# Designing a minibinder against a DUF1987 protein

The target is a DUF1987 domain-containing protein from Bacteroidales, and the sequence shown may be a single domain of it. The binding site spans several helices and their neighbouring loops.

Target sequence: MKPLHIKARKDSPEISFDPNSGSFYLIGVSHPENVTTFYEPVLKWFLDFKDEIEKNGLGSQDKEITLRFFFKYINSASYKYMVTLFQLLQELFEIGVKIKIVWNYEPGDEDMAESGFELVEYSGLKAPFVCEESEELI

Starting binder, 92 residues: SDEELARNIERLREFRDVDDERIRSEVKFMILLYRFRMNGGGDFAAAAADDDDDDTFNFDEDVREFANDDPKVLEFMLRIALRRAERQRARQ

Backbone model:
Amino acid sequence: MKPLHIKARKDSPEISFDPNSGSFYLIGVSHPENVTTFYEPVLKWFLDFKDEIEKNGLGSQDKEITLRFFFKYINSASYKYMVTLFQLLQELFEIGVKIKIVWNYEPGDEDMAESGFELVEYSGLKAPFVCEESEELI
Amino acid sequence: SDEELARNIERLREFRDVDDERIRSEVKFMILLYRFRMNGGGDFAAAAADDDDDDTFNFDEDVREFANDDPKVLEFMLRIALRRAERQRARQ
């Protein structure tokens, strides 16, 4: 599966999904003018990734996946797509893919921390999940 | 449920004037989304006609995409918008 890489812009995050390294992340600000248009290719990539694993078996994904979220700001419309993405991550977990999800928040950002736990609740995610305070992502 | 969404929208209307541009935009988006959903999902202009201004046009595609979503997802989005608006009001 070819990696996905989307460069960060003023109002949209950097996105990097690399199955070969097992390092997945979304970092920055998510307030795109058209949220549907921005996230459509992100969701399509992930659906294709899931389909490849279902077709070729778990051996096609050797690396354990750590998926990191670090939003300085994210609007409510973008959160709809986070629920969908968390649901896809749960589906991957259910078929046996080794996945860990890390939800990062800046010091003092209680709303962001609460939103991470709410995402787990509303998506039904049961894969390993941690919520971490961080001043800056590496 | 649509009844639960309606209740939360009524609470959200109290926060149209909070002192934060991004939160005001979130409030307007959620109110417009609910109106579009209740107007049968086919008439964006009718849903937008109530008390909107030029900013409403920026939401059209996303409102259309989200209007028929799972009520649980819309409830989640509303909960986030309400929490932000309430906390912003409390800081003022």

The site includes a largely polar stretch from His31 to Thr36, a helix beginning at Ser76, and an acidic surface formed by Asp111, Glu114 and Glu118. All structures and outcomes here are computed rather than measured, so real binding may differ.

Each variant mutates the best design so far, initially the starting binder, and is compared with it.

## Around the target's Asn34 and Ser76

Which is predicted to bind more tightly, the E61A variant or the starting design? The binder's Glu61 rests against target Asn34 and hydrogen-bonds to it.

Prediction: Neither; they look equivalent, and Glu61 stays. Ala61 only grazes Asn34, which suggests that the hydrogen bond contributes little.

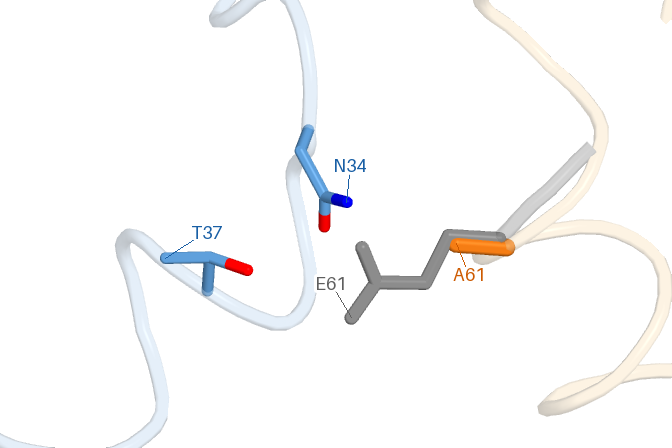
E61A beside target Asn34 and Thr37, with the old side chain gray, the new one orange and target residues blue. Only one of the repeated predictions is pictured each time, with dashes for its possible hydrogen bonds; a bond that most other predictions lack is treated as absent in the text.

True or false: R22Y, F29Y and R84G together weaken predicted binding? Binder Arg22 lies against target Tyr73, Phe29 meets target Ala77, and Arg84 hydrogen-bonds to the backbone of target Ile74.

Prediction: True, it weakens, and the mutations are dropped. Tyr22 adds target Asp11, Val29 and His31 as partners and Tyr29 keeps Ala77, but Gly84 has no lasting contact, and binder Glu61 and Glu65 lose theirs. Glycine may destabilize its helix, though no single mutation can be blamed.

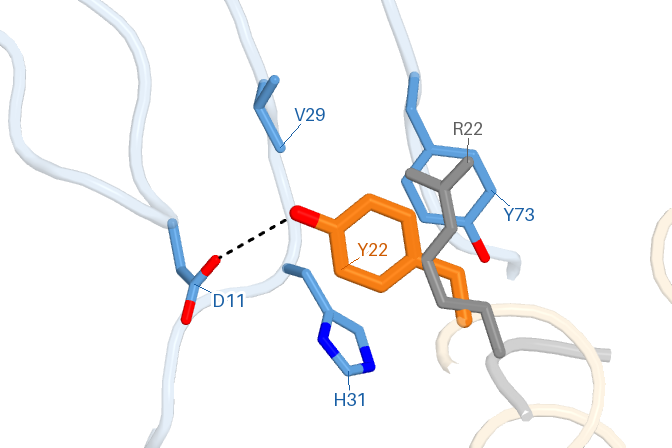
R22Y with target Asp11, Val29, His31 and Tyr73.

Would the E26V variant be expected to bind more weakly or more strongly? Binder Glu26 touches target Asn75 and hydrogen-bonds to the backbone and side chain of target Ser76.

Prediction: Far more weakly, most likely. No reliable bound arrangement emerges. A carboxylate suits the exposed backbone NH groups at the start of a helix, so valine's inability to accept these hydrogen bonds is a plausible cause.

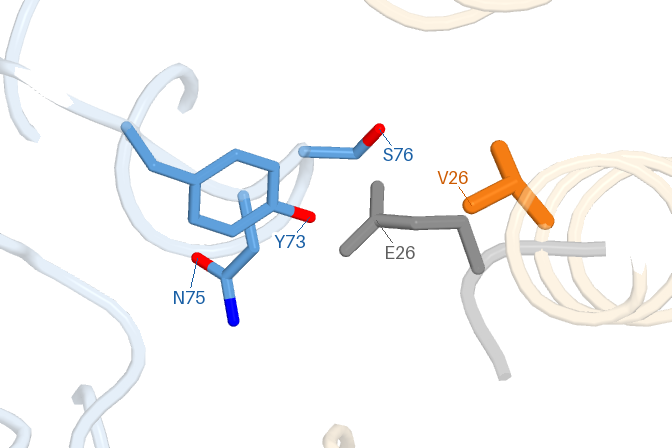
E26V with target Tyr73, Asn75 and Ser76.

How do E26Y, F66Y and R83I alter the modelled interaction? Binder Glu26 bonds to target Ser76, and Phe66 sits against target Ala77, Lys80 and Tyr81. Binder Arg83 forms salt bridges with target Glu114 and Glu118 and a hydrogen bond with Ser115.

Prediction: It is greatly diminished. The binder cannot be placed with confidence, so the new contacts are unknown. Losing the charged groups at 26 and 83 could both matter, but their effects are not separated.

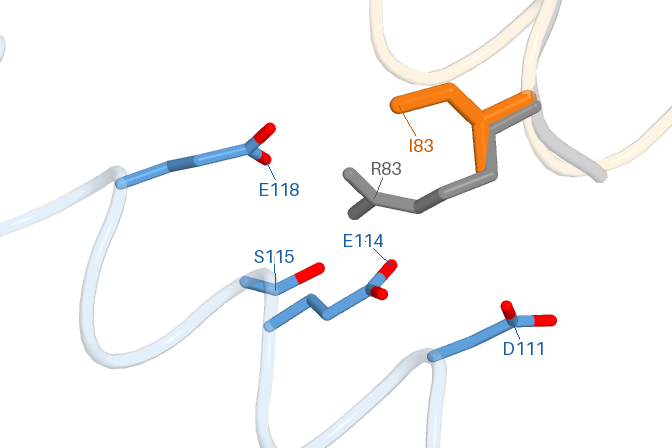
R83I, with the variant laid onto the earlier design's pose, near target Asp111, Glu114, Ser115 and Glu118.

## The target's Glu33 loop and acidic helix

Which has the tighter predicted binding, N58S or the best design so far? Asn58, in a binder loop, only brushes target Glu33.

Prediction: They look equivalent, and Asn58 stays. Ser58 brushes Glu33 just as lightly, so exchanging these small polar residues probably changes little.

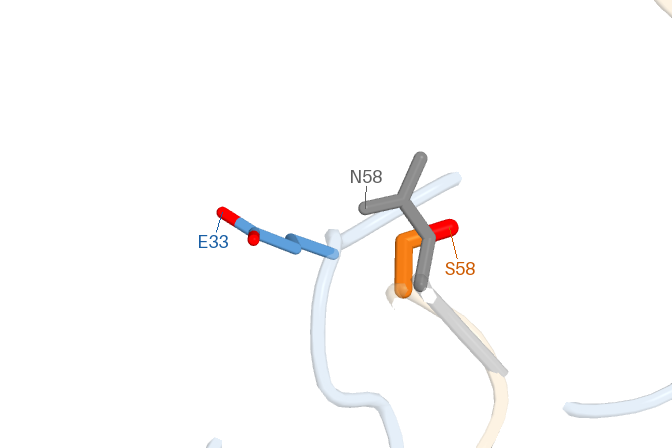
N58S with target Glu33.

True or false: N58H, E61Y and R83H make a weaker predicted binder? Binder Asn58 skims target Glu33, Glu61 bonds to target Asn34, and Arg83 engages target Glu114, Ser115 and Glu118.

Prediction: True, it becomes far weaker. His58 has no stable partner, Tyr61 makes only glancing contact, and binder Asp62 loses target Asn34 and Val35. His83 bonds to target Asp111 instead of its former partners. Shorter and mostly uncharged, histidine probably suits this acidic surface less than arginine, although the other mutations may share the cost.

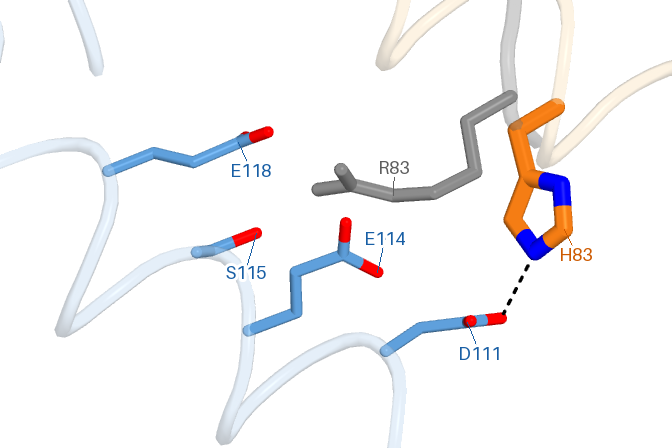
R83H with target Asp111, Glu114, Ser115 and Glu118.

Would R87L weaken or strengthen computed binding? Binder Arg87 forms salt bridges with target Asp111 and Glu114.

Prediction: Probably neither, and Arg87 stays. Leu87 still touches Asp111, while binder Arg84 gains a salt bridge to that residue. A neighbouring arginine may thus cover for the missing charge.

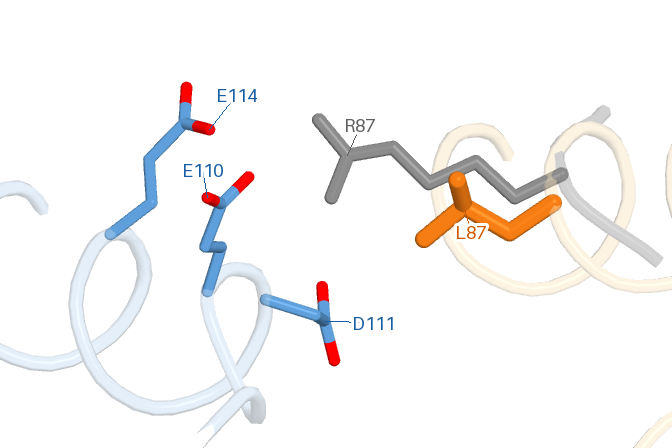
R87L with target Glu110, Asp111 and Glu114.

## Along the target's Ser76 helix

What do F66I, F76N and R84V do to the predicted interaction? Binder Phe66 contacts target Ala77, Lys80 and Tyr81, and Arg84 bonds to target Ile74. Binder Phe76 nestles among target Tyr79, Val83, Glu118, Leu119 and Tyr122.

Prediction: They diminish it greatly. With no dependable model of the complex, contacts cannot show why. Placing polar asparagine against a largely hydrophobic patch is one candidate.

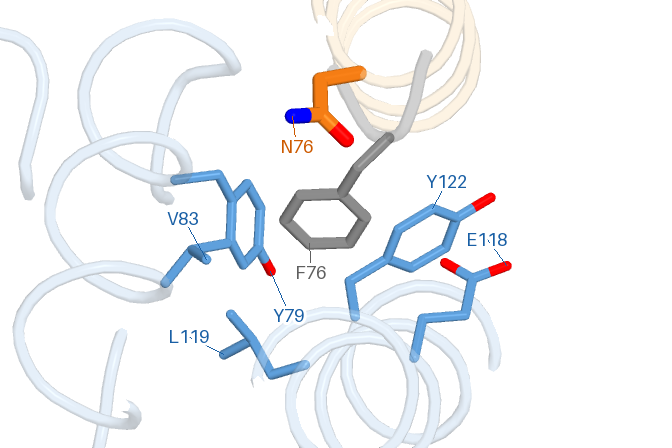
F76N, with the variant laid onto the earlier design's pose, near target Tyr79, Val83, Glu118, Leu119 and Tyr122.

Which is expected to bind more tightly, F76N alone or the best design so far? This replaces only the binder ring lying among target Tyr79, Val83, Leu119 and their neighbours.

Prediction: The best design so far, by a wide margin. Asn76 scarcely reaches Tyr79 and loses the other partners. The patch appears to need a large nonpolar side chain, and this loss alone could account for the previous result.

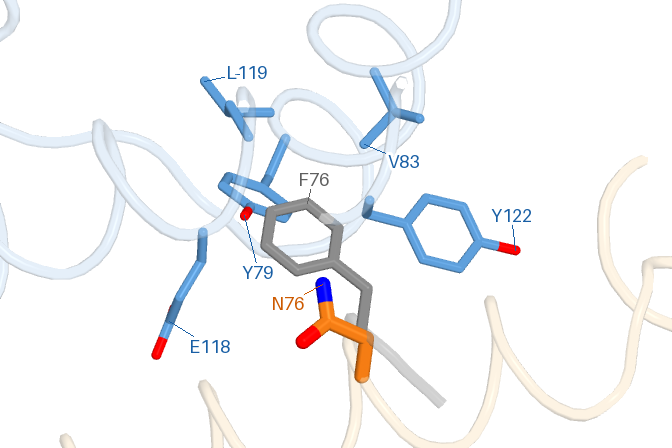
F76N with target Tyr79, Val83, Glu118, Leu119 and Tyr122.

True or false: M77E lowers predicted affinity? Binder Met77 lies against target Ser76 and Lys80.

Prediction: True, and sharply. Glu77 keeps Ser76 but loses Lys80 despite their opposite charges. Methionine probably fits against the lysine's hydrocarbon stem, where a carboxylate would shed water without finding a partner.

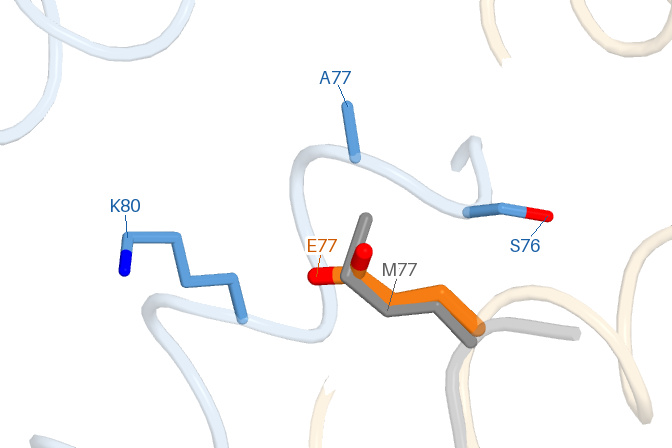
M77E with target Ser76, Ala77 and Lys80.

Would E26F, E61D and V73I make modelled binding weaker or stronger? Binder Glu26 bonds to target Ser76, Glu61 bonds to target Asn34, and Val73 touches target Lys80.

Prediction: Much weaker, most likely. Phe26 rests on target Asn75 and Ser76 without hydrogen bonds, Asp61 hardly reaches Asn34, and Ile73 adds target Val83. The mutations are not separated, but the result fits a need for hydrogen bonding at position 26.

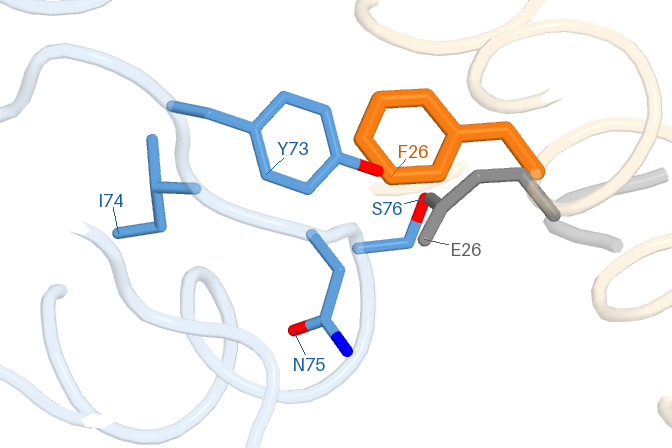
E26F with target Tyr73, Ile74, Asn75 and Ser76.

How does E26D alter the computed interaction? It shortens the binder side chain that touches target Asn75 and bonds to Ser76.

Prediction: The interaction is enhanced, and E26D is carried forward. Asp26 keeps the hydrogen bonds and also sits snugly against Ser76. Binder Met30 now reaches Ser76, while binder Arg22 and Arg84 gain contacts with target Tyr73. The shorter side chain may draw the surfaces together while preserving the carboxylate that valine, tyrosine and phenylalanine lack.

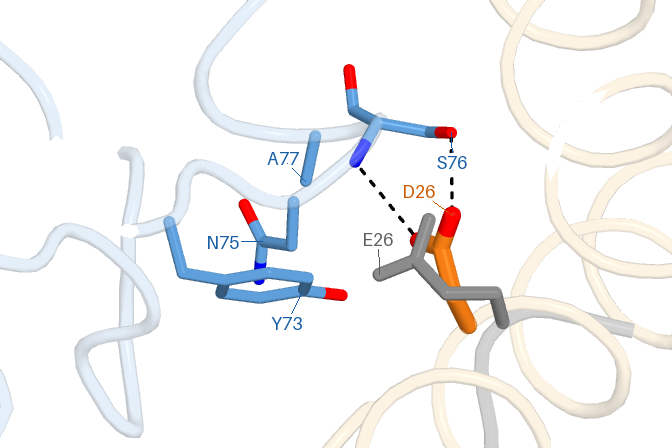
E26D with target Tyr73, Asn75, Ser76 and Ala77.

Which is predicted to hold the target more tightly, a variant with F29V, E65S and I80S or the best design so far? Binder Phe29, Glu65 and Ile80 touch target Ala77, Thr36 and Tyr79, respectively.

Prediction: The best design so far does. Val29 loses steady contact, Ser65 only skims target Thr36 and Tyr81, and Ser80 still meets Tyr79. The smaller side chains probably bury less surface, despite some new contacts elsewhere.

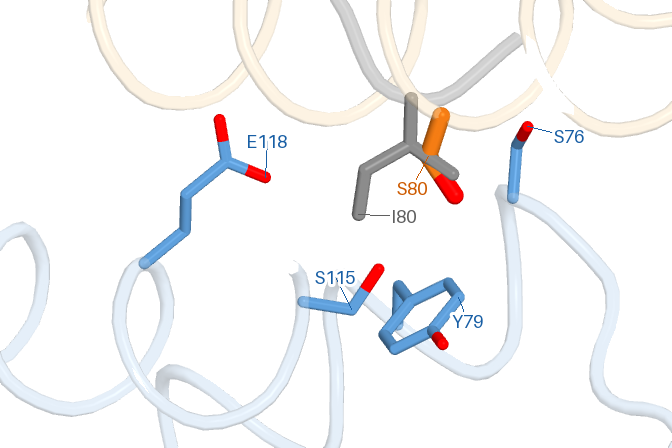
I80S with target Ser76, Tyr79, Ser115 and Glu118.

## The flanks at target Val35 and Tyr122

True or false: D62N, F66I and V73A weaken predicted binding? Binder Asp62 touches target Asn34 and hydrogen-bonds to Val35 and Thr36. Binder Phe66 contacts target Ala77, Lys80 and Tyr81, and binder Val73 also meets Lys80.

Prediction: False, it strengthens, and all three mutations join E26D. Asn62 bonds to the backbone of target Glu33 and Val35, Ile66 keeps Ala77 and Tyr81, and Ala73 grazes target Val83. In the binder's loop, Phe57 settles against target His31 and Ala77, and Asn58 bonds backbone to backbone with Glu33. This closer fit may help, but no mutation earns the credit alone.

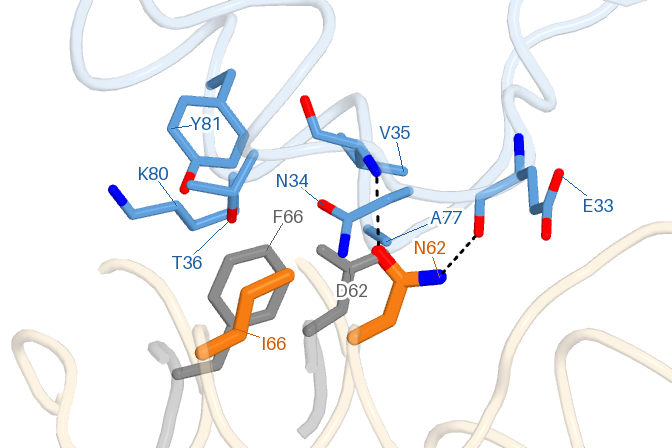
D62N and F66I with target Glu33 to Thr36, Ala77, Lys80 and Tyr81.

Would the E75R variant be expected to bind more weakly or more strongly? In the best design so far, binder Glu75 leans on target Tyr122.

Prediction: Probably neither, and Glu75 stays. Arg75 finds no lasting partner and a few contacts shift elsewhere, suggesting that this position's touch on Tyr122 is dispensable.

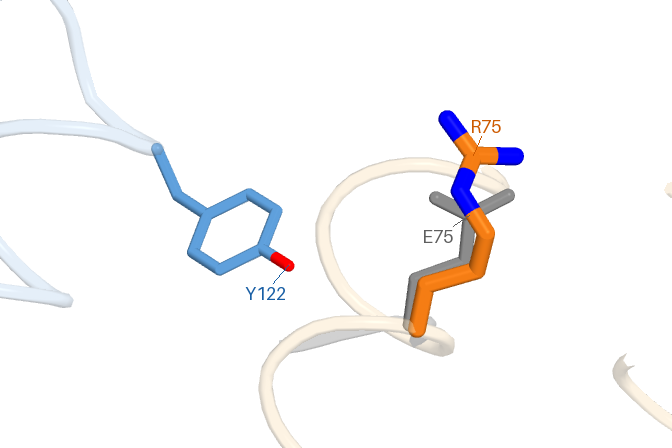
E75R with target Tyr122.

How does the reversion N62D alter the modelled interaction? Binder Asn62 bonds to the backbone of target Glu33 and Val35.

Prediction: It leaves the interaction about the same, and Asn62 stays. Asp62 regains its contacts with target Asn34, Val35 and Thr36, while the new contacts of binder Phe57 and Asn58 disappear. The two arrangements seem comparable, so the earlier gain probably comes from F66I, V73A or both. The contacts do not explain how.

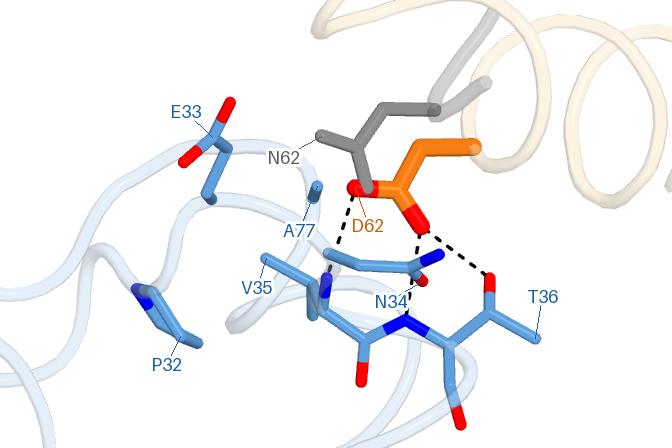
N62D with target Pro32 to Thr36 and Ala77.

## The whole interface

The best design overall carries E26D, D62N, F66I and V73A. It is predicted to bind far better than the starting design, and its interface is modelled with confidence.

Final sequence: SDEELARNIERLREFRDVDDERIRSDVKFMILLYRFRMNGGGDFAAAAADDDDDDTFNFDENVREIANDDPKALEFMLRIALRRAERQRARQ

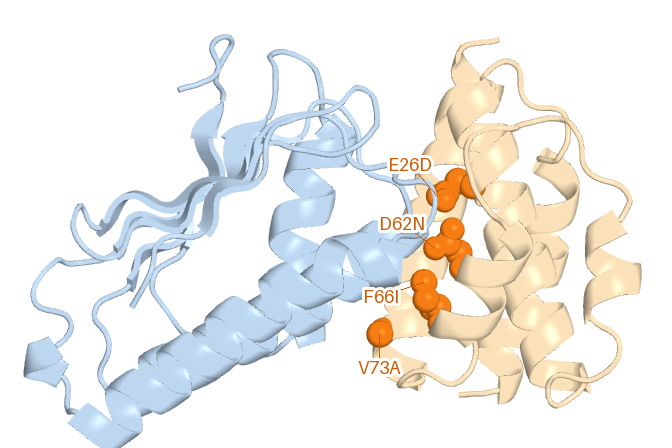
The final complex, with the target pale blue, the binder pale orange and side chains that differ from the start as orange spheres.

The predictions favor a carboxylate at binder position 26, preferably aspartate, to hydrogen-bond with target Ser76. They also favor large nonpolar side chains at 76 and 77: phenylalanine for the patch around target Tyr79 and Leu119, and methionine beside target Lys80. On the less direct evidence of combined mutations, they support arginine at 83 facing the acidic helix, and the smaller pair Ile66 and Ala73.

Binder positions 58, 61, 62, 75 and 87 tolerate the single substitutions tried. The predictions argue against hydrophobic or aromatic residues at 26, a small polar residue at 76, a negative charge at 77, and shrinking 29, 65 and 80 together.